Minibinder design against the Type I restriction enzyme R protein N-terminal domain-containing protein

The target is the Type I restriction enzyme R protein N-terminal domain-containing protein from Alphaproteobacteria.

Target sequence: MNRDQLDEIVRKCLQELYNQDGQILAQDIGEQAICGRLAMLMAPMFPLYSVDIEYNRKGLGLEPKDIEMPDENGVLTTGRVLPDIIVHERGHNLRNLLVIEVKKSTNPIGDEHDHAKLRALCWQLRYRNGLFLRLSTGPEAELGLVQHEWFEGPVFEAP

Starting binder: SEEDRREERRLIGAIYRMRRAALDAIQEARRNGALSGKEAAKAIYDVFAIASELQQRVQRYFQ

This is the structural model for those sequences.
């Protein structure tokens, strides 16, 4: 599945999200609830994969995901991460297709950390594609105000 | 072609080694006091970005 196909699928899912859930988006509902709704819309579009949220849930029988990131003191540390949405094959890291980090437009914090996290996820856990989504929420929420940025993981294992 | 994939892999490997070396140097500079913690964190984010940009350019060249 290439980037253009992924982009088309995600755009269709976002359109349906705003069509079905526009009222809750306008109410600025929490990011985790929005991620759950988006993941439900995405799941049937990826029949050969699993679409999961908060992948660190014990009941799924999968190992925690760890990446190397700087902490607040500039120390490079390995820590557990909870990606908002992942598209992958459960049980191993051989088919990590897509990782999505979601932020609401009403969140005033800049995107630098989210971008670094997606780069780290793509490089260290070999997600072929990373997607940052700044979703339009609040009273004037609309699909046309959604912002996004794509990230790409390496096609080969590092030596 | 098979030669292209091999060359792509070699270049991606070189970027991986550059990334690790840069991260190690930043940590050394932080430990020695040449970089503050905040400066080191920013430098690490910059290394992540540069490595990602180089990798993407290499991969597009071989597509």
């Amino acid at each position: 599945m290439n980037r253009d196909q992924l982009d088309e699928i995600v755009r269709k899912c976002l359109q349906e999200l705003y069509n079905q859930d526009g009222q809750i988006l306008a109410q600025d509902i929490g990011e985790q609830a929005i991620c759950g709704r988006l993941a439900m819309l995405m799941a049937p579009m990826f029949p050969l994969y699993s679409v999961d949220i908060e992948y660190n849930r014990k009941g799924l029988g999968l190992e925690p995901k760890d990446i190397e990131m700087p902490d607040e003191n500039g120390v490079l540390t390995t820590g557990r991460v909870l990606p908002d949405i992942i598209v992958h094959e459960r049980g191993h890291n051989l088919r990590n297709l897509l990782v999505i980090e979601v932020k609401k437009s009403t969140n005033p914090i800049g995107d630098e950390h989210d971008h670094a996290k997606l780069r780290a996820l793509c490089w260290q856990l070999r997600y072929r594609n990373g997607l940052f989504l700044r979703l339009s929420t609040g009273p004037e929420a609309e699909l046309g105000l959604v912002q996004h940025e794509w990230f790409e993981g390496p096609v080969f294992e590092a030596p | 072609s098979e030669e292209d994939r091999r060359e792509e892999r070699r270049l991606i490997g070189a970027i991986y080694r550059m990334r690790r070396a840069a991260l190690d140097a930043i940590q050394e500079a932080r430990r020695n006091g040449a970089l503050s913690g905040k400066e080191a964190a920013k430098a690490i984010y910059d290394v992540f970005a540069i490595a990602s940009e180089l990798q993407q350019r290499v991969q597009r060249y071989f597509q």

All structures here are predicted, and every binding outcome is computed from their interfaces rather than measured.

1. The first template, meaning the best design so far, is the starting binder. This variant changes F to M at position 48 and Q to N at position 59. F48 rests against target A116, R119 and A120, while Q59 hydrogen-bonds to target E152 and the G153 and V155 backbone. Under these substitutions, predicted affinity goes down. M48 only grazes the target, and N59 loses the V155 hydrogen bond, perhaps through shorter reach. Either could contribute.

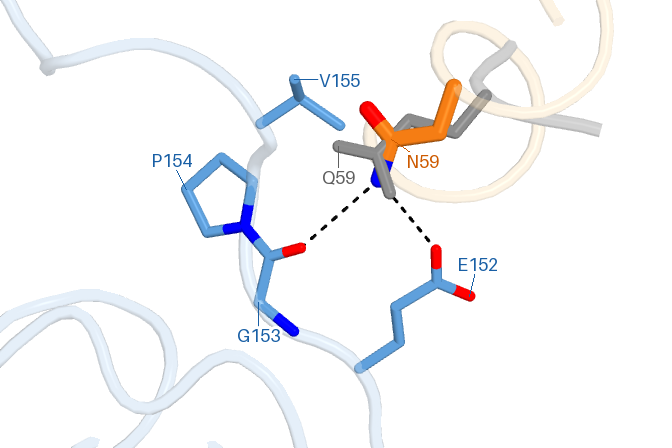
Q to N at position 59 beside target E152, G153 and V155, with the old side chain gray, the new one orange and target residues blue. Throughout, dashed lines are the polar contacts of just the one model drawn; a bond that most other predictions lack is treated as absent in the text.

2. E becomes I at position 8, and Q becomes Y at position 27. E8 touches target F156, and Q27 hydrogen-bonds to the target backbone at G74 and L76. Compared with the template, the pair is predicted to reduce affinity sharply. No reliable pose emerges, possibly because tyrosine cannot reproduce the amide's paired hydrogen bonds.

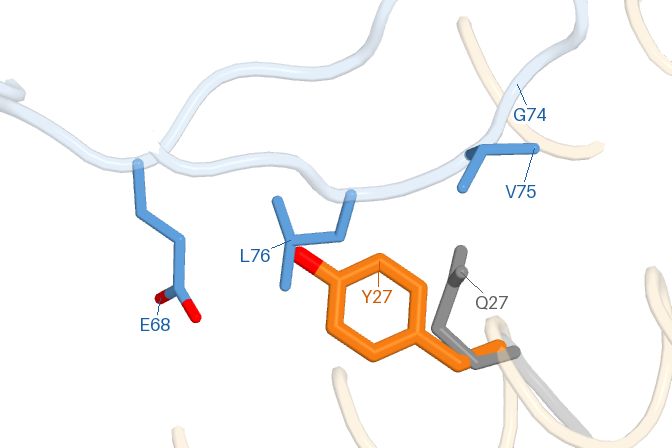
Q to Y at position 27, overlaid on the template's pose, near target G74, V75 and L76.

3. This variant changes L to S at position 23 and Q to I at position 59. L23 meets target L76, and Q59 bonds to target E152, G153 and V155. With both in place, the modelled binder falls far behind the template. Its placement is uncertain, but losing a hydrophobic contact and a hydrogen-bonding amide plausibly loosens both helices.

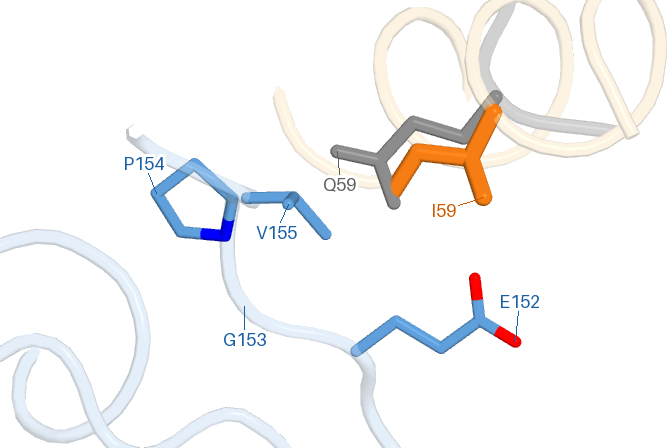
Q to I at position 59, with target E152 through V155.

4. The substitutions are A to L at position 40 and A to G at position 49, where the alanines touch target G74 and R119 respectively. Under them, computed affinity drops steeply, leaving no dependable pose. Leucine may crowd the target, and glycine may destabilize the binder's second helix.

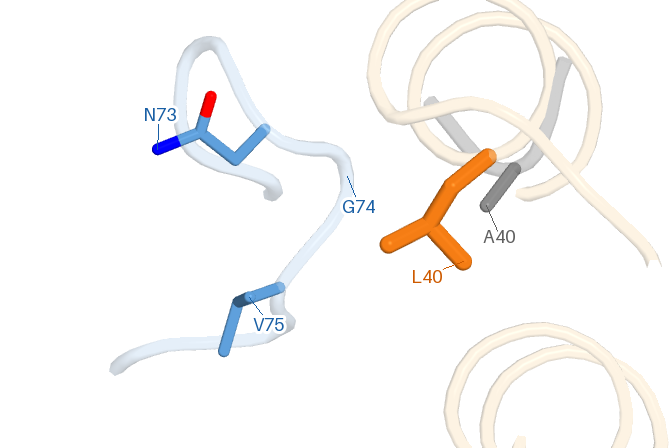
A to L at position 40, overlaid on the template's pose, near target N73, G74 and V75.

5. E becomes K at position 8, and Y becomes H at position 45. E8 touches target F156, while Y45 lies against target P70, E112, H113 and A116, hydrogen-bonding to H113. The pair is predicted to reduce affinity relative to the template. K8 skims target V155, and H45 keeps only P70. The smaller ring probably fills this site poorly, although contacts also shift elsewhere.

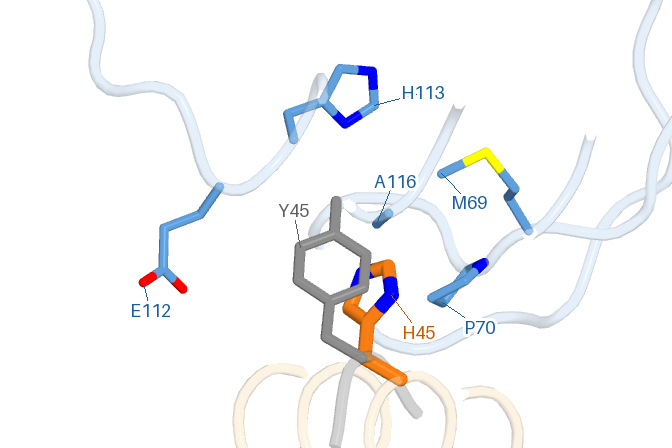
Y to H at position 45, with target P70, E112, H113 and A116.

6. This variant changes R to L at position 5, which touches target F156, and F to K at position 48, which covers target A116, R119 and A120. With these in place, the binder is expected to underperform the template badly. It cannot be placed reliably. Lysine may be unwelcome beside two alanines and a positively charged arginine.

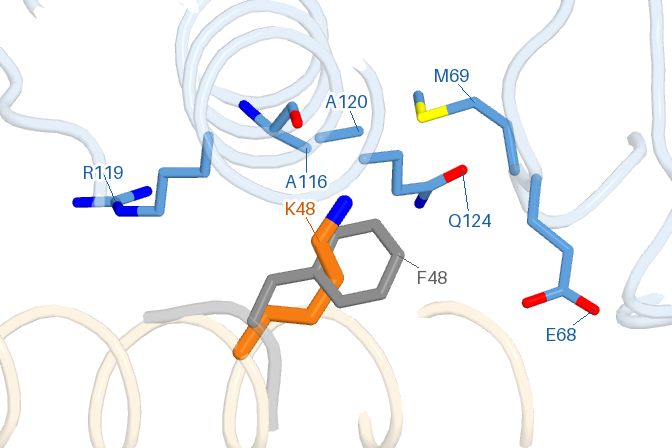
F to K at position 48, overlaid on the template's pose, near target A116, R119 and A120.

7. E becomes Q at position 8, against target F156, and F becomes M at position 48, against target A116, R119 and A120. Under these substitutions, predicted affinity holds about steady. Q8 keeps F156, and M48 meets both alanines. Methionine thus seems tolerable, which points to N59, or its pairing with M48, as the problem in variant 1.

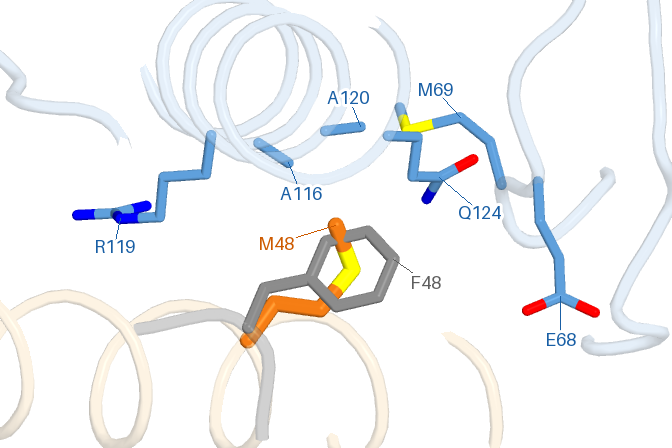
F to M at position 48, with target A116, R119 and A120.

8. The substitutions are Y to F at position 16 and R to L at position 17. Y16 contacts target W123 and A158, while R17 brushes target P159. Together they are predicted to roughly preserve affinity. F16 adds target P154 and P159, and L17 makes no lasting contact. The tyrosine hydroxyl looks dispensable.

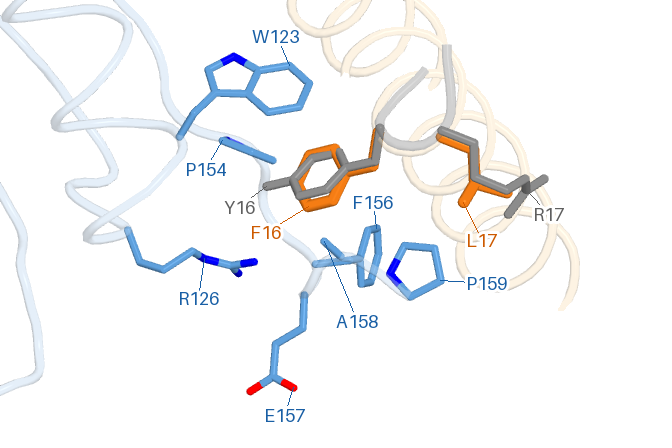
Y to F at position 16 and R to L at position 17, with target W123, P154, A158 and P159.

9. G becomes S at position 13, and Y again becomes F at position 16. G13 grazes target P159, and Y16 touches target W123 and A158. With both in place, the modelled binder appears to match the template. S13 has no stable partner and F16 retains only W123, suggesting that packing near the target's C-terminus matters little.

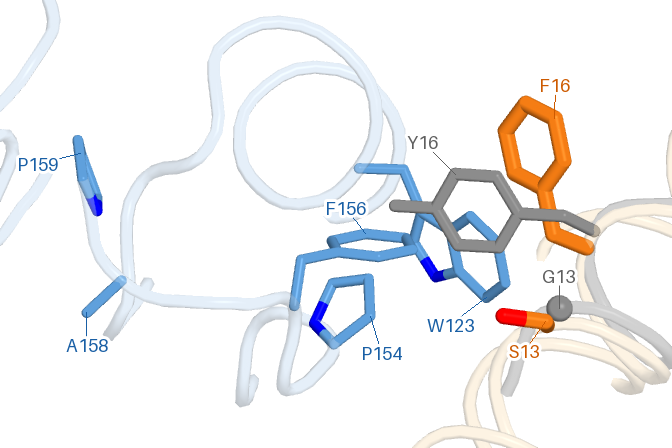
G to S at position 13 and Y to F at position 16, with target W123, A158 and P159.

10. This variant changes F to Y at position 48 and Q to R at position 55. F48 covers target A116, R119 and A120. Q55 touches target W123 and P154 and bonds to the E152 backbone. Under these substitutions, predicted affinity goes up, and the variant becomes the template. Y48 hydrogen-bonds to the target's E68 backbone and meets M69, R55 keeps W123, and binder R60 gains a salt bridge to target E152. The added hydroxyl may anchor the ring, though neither substitution is tested alone.

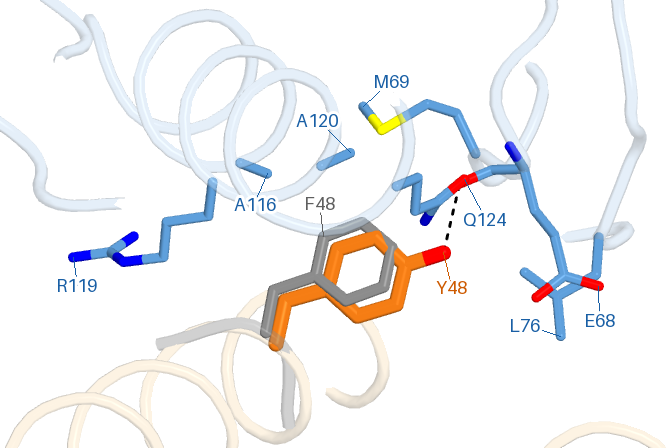
F to Y at position 48, with target E68, M69 and A116.

11. A becomes R at position 40, and K becomes E at position 42. A40 skims target G74, and K42 forms a salt bridge with target E112. The pair is predicted to reduce affinity greatly. The binder adopts a different pose, with R40 pairing with target D21 near the like-charged target R37, and E42 brushing target A33. Repulsion from E112 or arginine's bulk may disfavor the original pose.

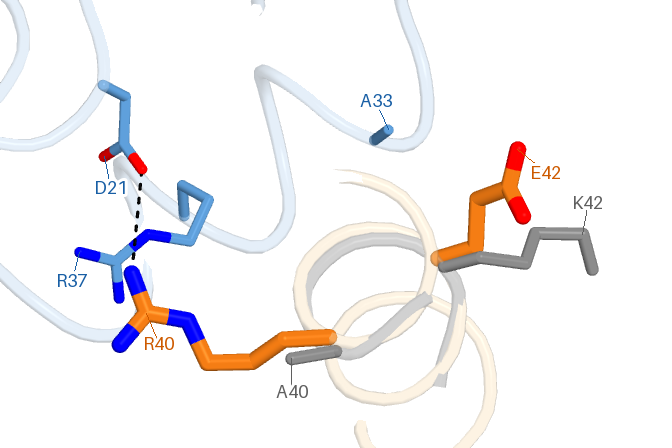
A to R at position 40 and K to E at position 42, with the template overlaid on the new pose, near target D21, A33 and R37.

12. The substitutions are G to H at position 37, which grazes target N73 and G74, and R to F at position 55, which rests on target W123. With these in place, the binder is expected to roughly equal the template. H37 meets N73, F55 keeps W123, and binder Y48 gains contacts with target A120 and Q124. Position 55 apparently needs no positive charge.

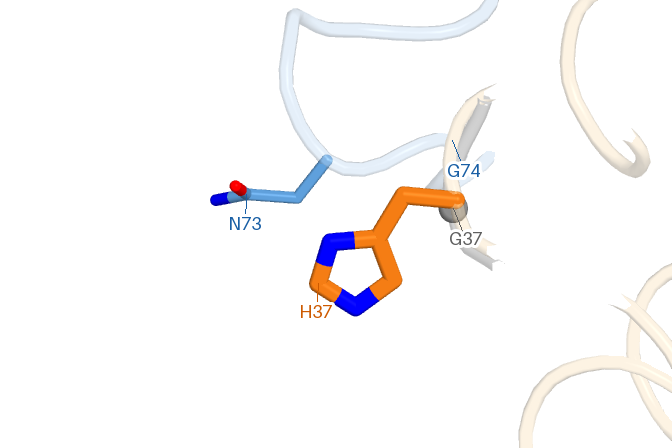
G to H at position 37, with target N73 and G74.

13. Y becomes I at position 16, and A becomes V at position 41. Y16 now only brushes target W123, while A41 sits on target P70. Under these substitutions, computed affinity rises, making this the new template. I16 has no persistent contact, V41 stays on P70, and binder K42 loses its salt bridge to target E112. Valine may cover the nonpolar proline ring better, but the contacts alone do not explain the gain.

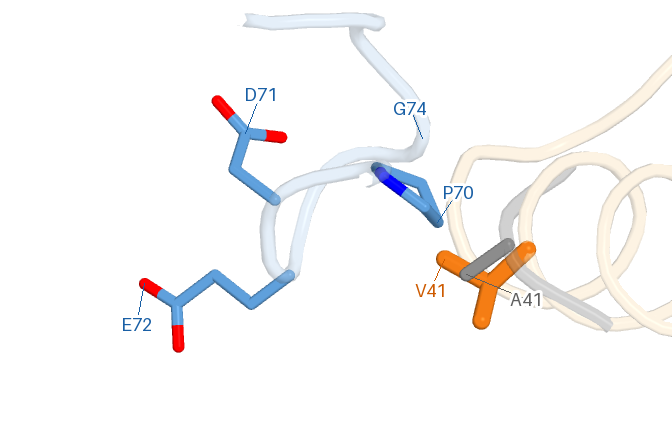
A to V at position 41, with target P70, D71, E72 and G74.

14. This variant changes Y to S at position 45 and A to Q at position 49. Y45 spans target P70, E112, H113 and A116, and A49 touches target R119. The pair is predicted to weaken binding severely. Both new residues hydrogen-bond to R119, but S45 keeps only A116 of tyrosine's partners. Binder R30 and Y48 lose their bonds to the target backbone, and binder V41 leaves P70. The new bonds seemingly cannot replace the ring's packing.

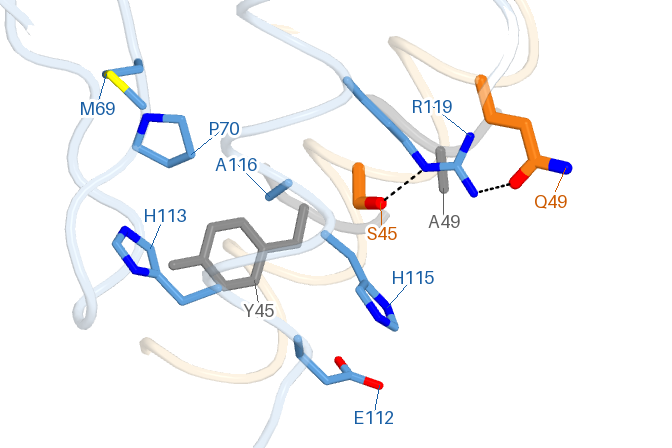
Y to S at position 45 and A to Q at position 49, with target P70, H113, A116 and R119.

15. G becomes H at position 37, and Y becomes V at position 48. G37 skims target E72 through G74, while Y48 bonds to the target's E68 backbone and touches M69 and A116. With both in place, the modelled binder trails the template by far and lacks a trustworthy pose. Since variant 12 tolerates H37, the likelier cause is valine, which is short and lacks a hydroxyl.

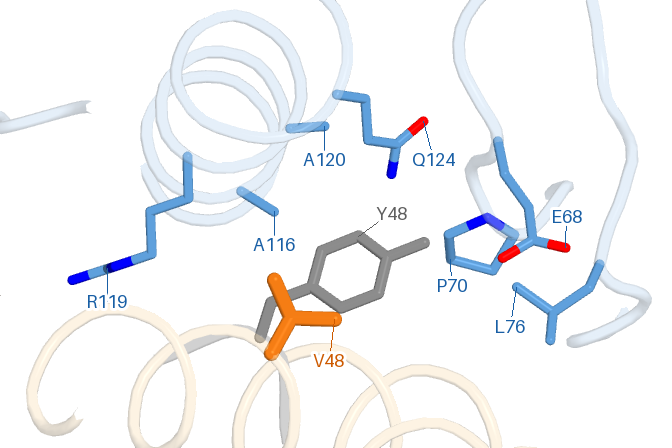
Y to V at position 48, overlaid on the template's pose, near target E68, A116 and A120.

16. The substitutions are K to N at position 42, which now grazes target E112, and Q to Y at position 56, which touches target E152. Under them, predicted affinity falls sharply, and no credible pose remains. Tyrosine may be too bulky here, but these modest contacts do not explain so large a loss.

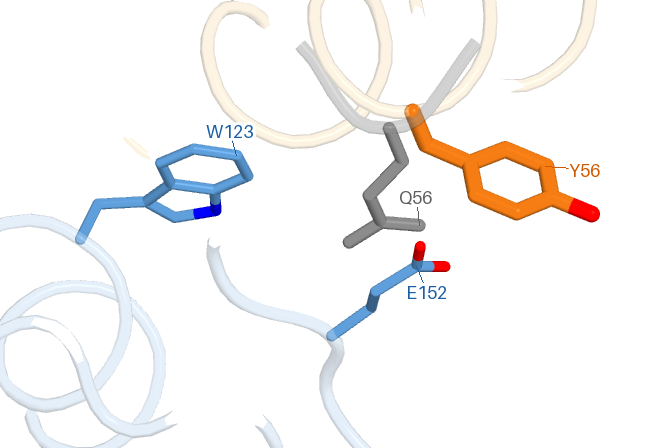
Q to Y at position 56, overlaid on the template's pose, near target W123 and E152.

The best design is variant 13, which carries I16, V41, Y48 and R55 and is predicted to bind far better than the start.

Final sequence: SEEDRREERRLIGAIIRMRRAALDAIQEARRNGALSGKEAVKAIYDVYAIASELRQRVQRYFQ

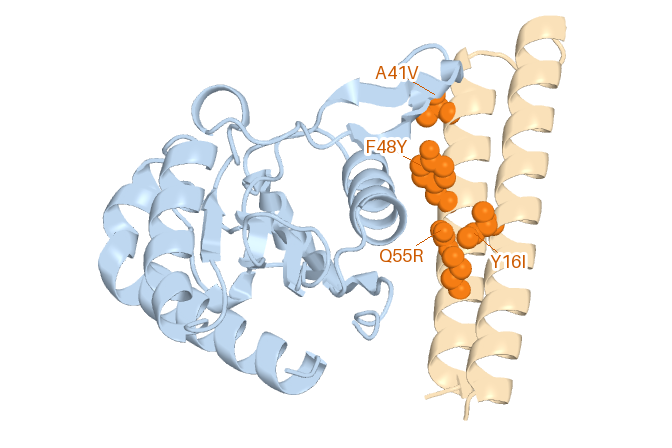
The final complex, with the target pale blue, the binder pale orange and side chains that differ from the start as orange spheres.

The predictions favor a binder built around two tyrosines, with Y45 against target P70, H113 and A116, and Y48 reaching the target's E68 backbone. Nonpolar L23, V41 and I44 cover target P70 and L76. Binder Q27 and R30 hydrogen-bond to the target backbone around G74, while Q59 and R60 engage the region around target E152. Position 55 accepts arginine or phenylalanine against target W123, and position 16 needs no ring.

The predictions disfavor smaller residues at position 45, lysine or valine at 48, and replacing Q27 or Q59. Bulky residues at 40 or 56, serine at 23, and replacing K42 or A49 also accompany large predicted losses. Because every variant carries two substitutions, these individual preferences remain inferences.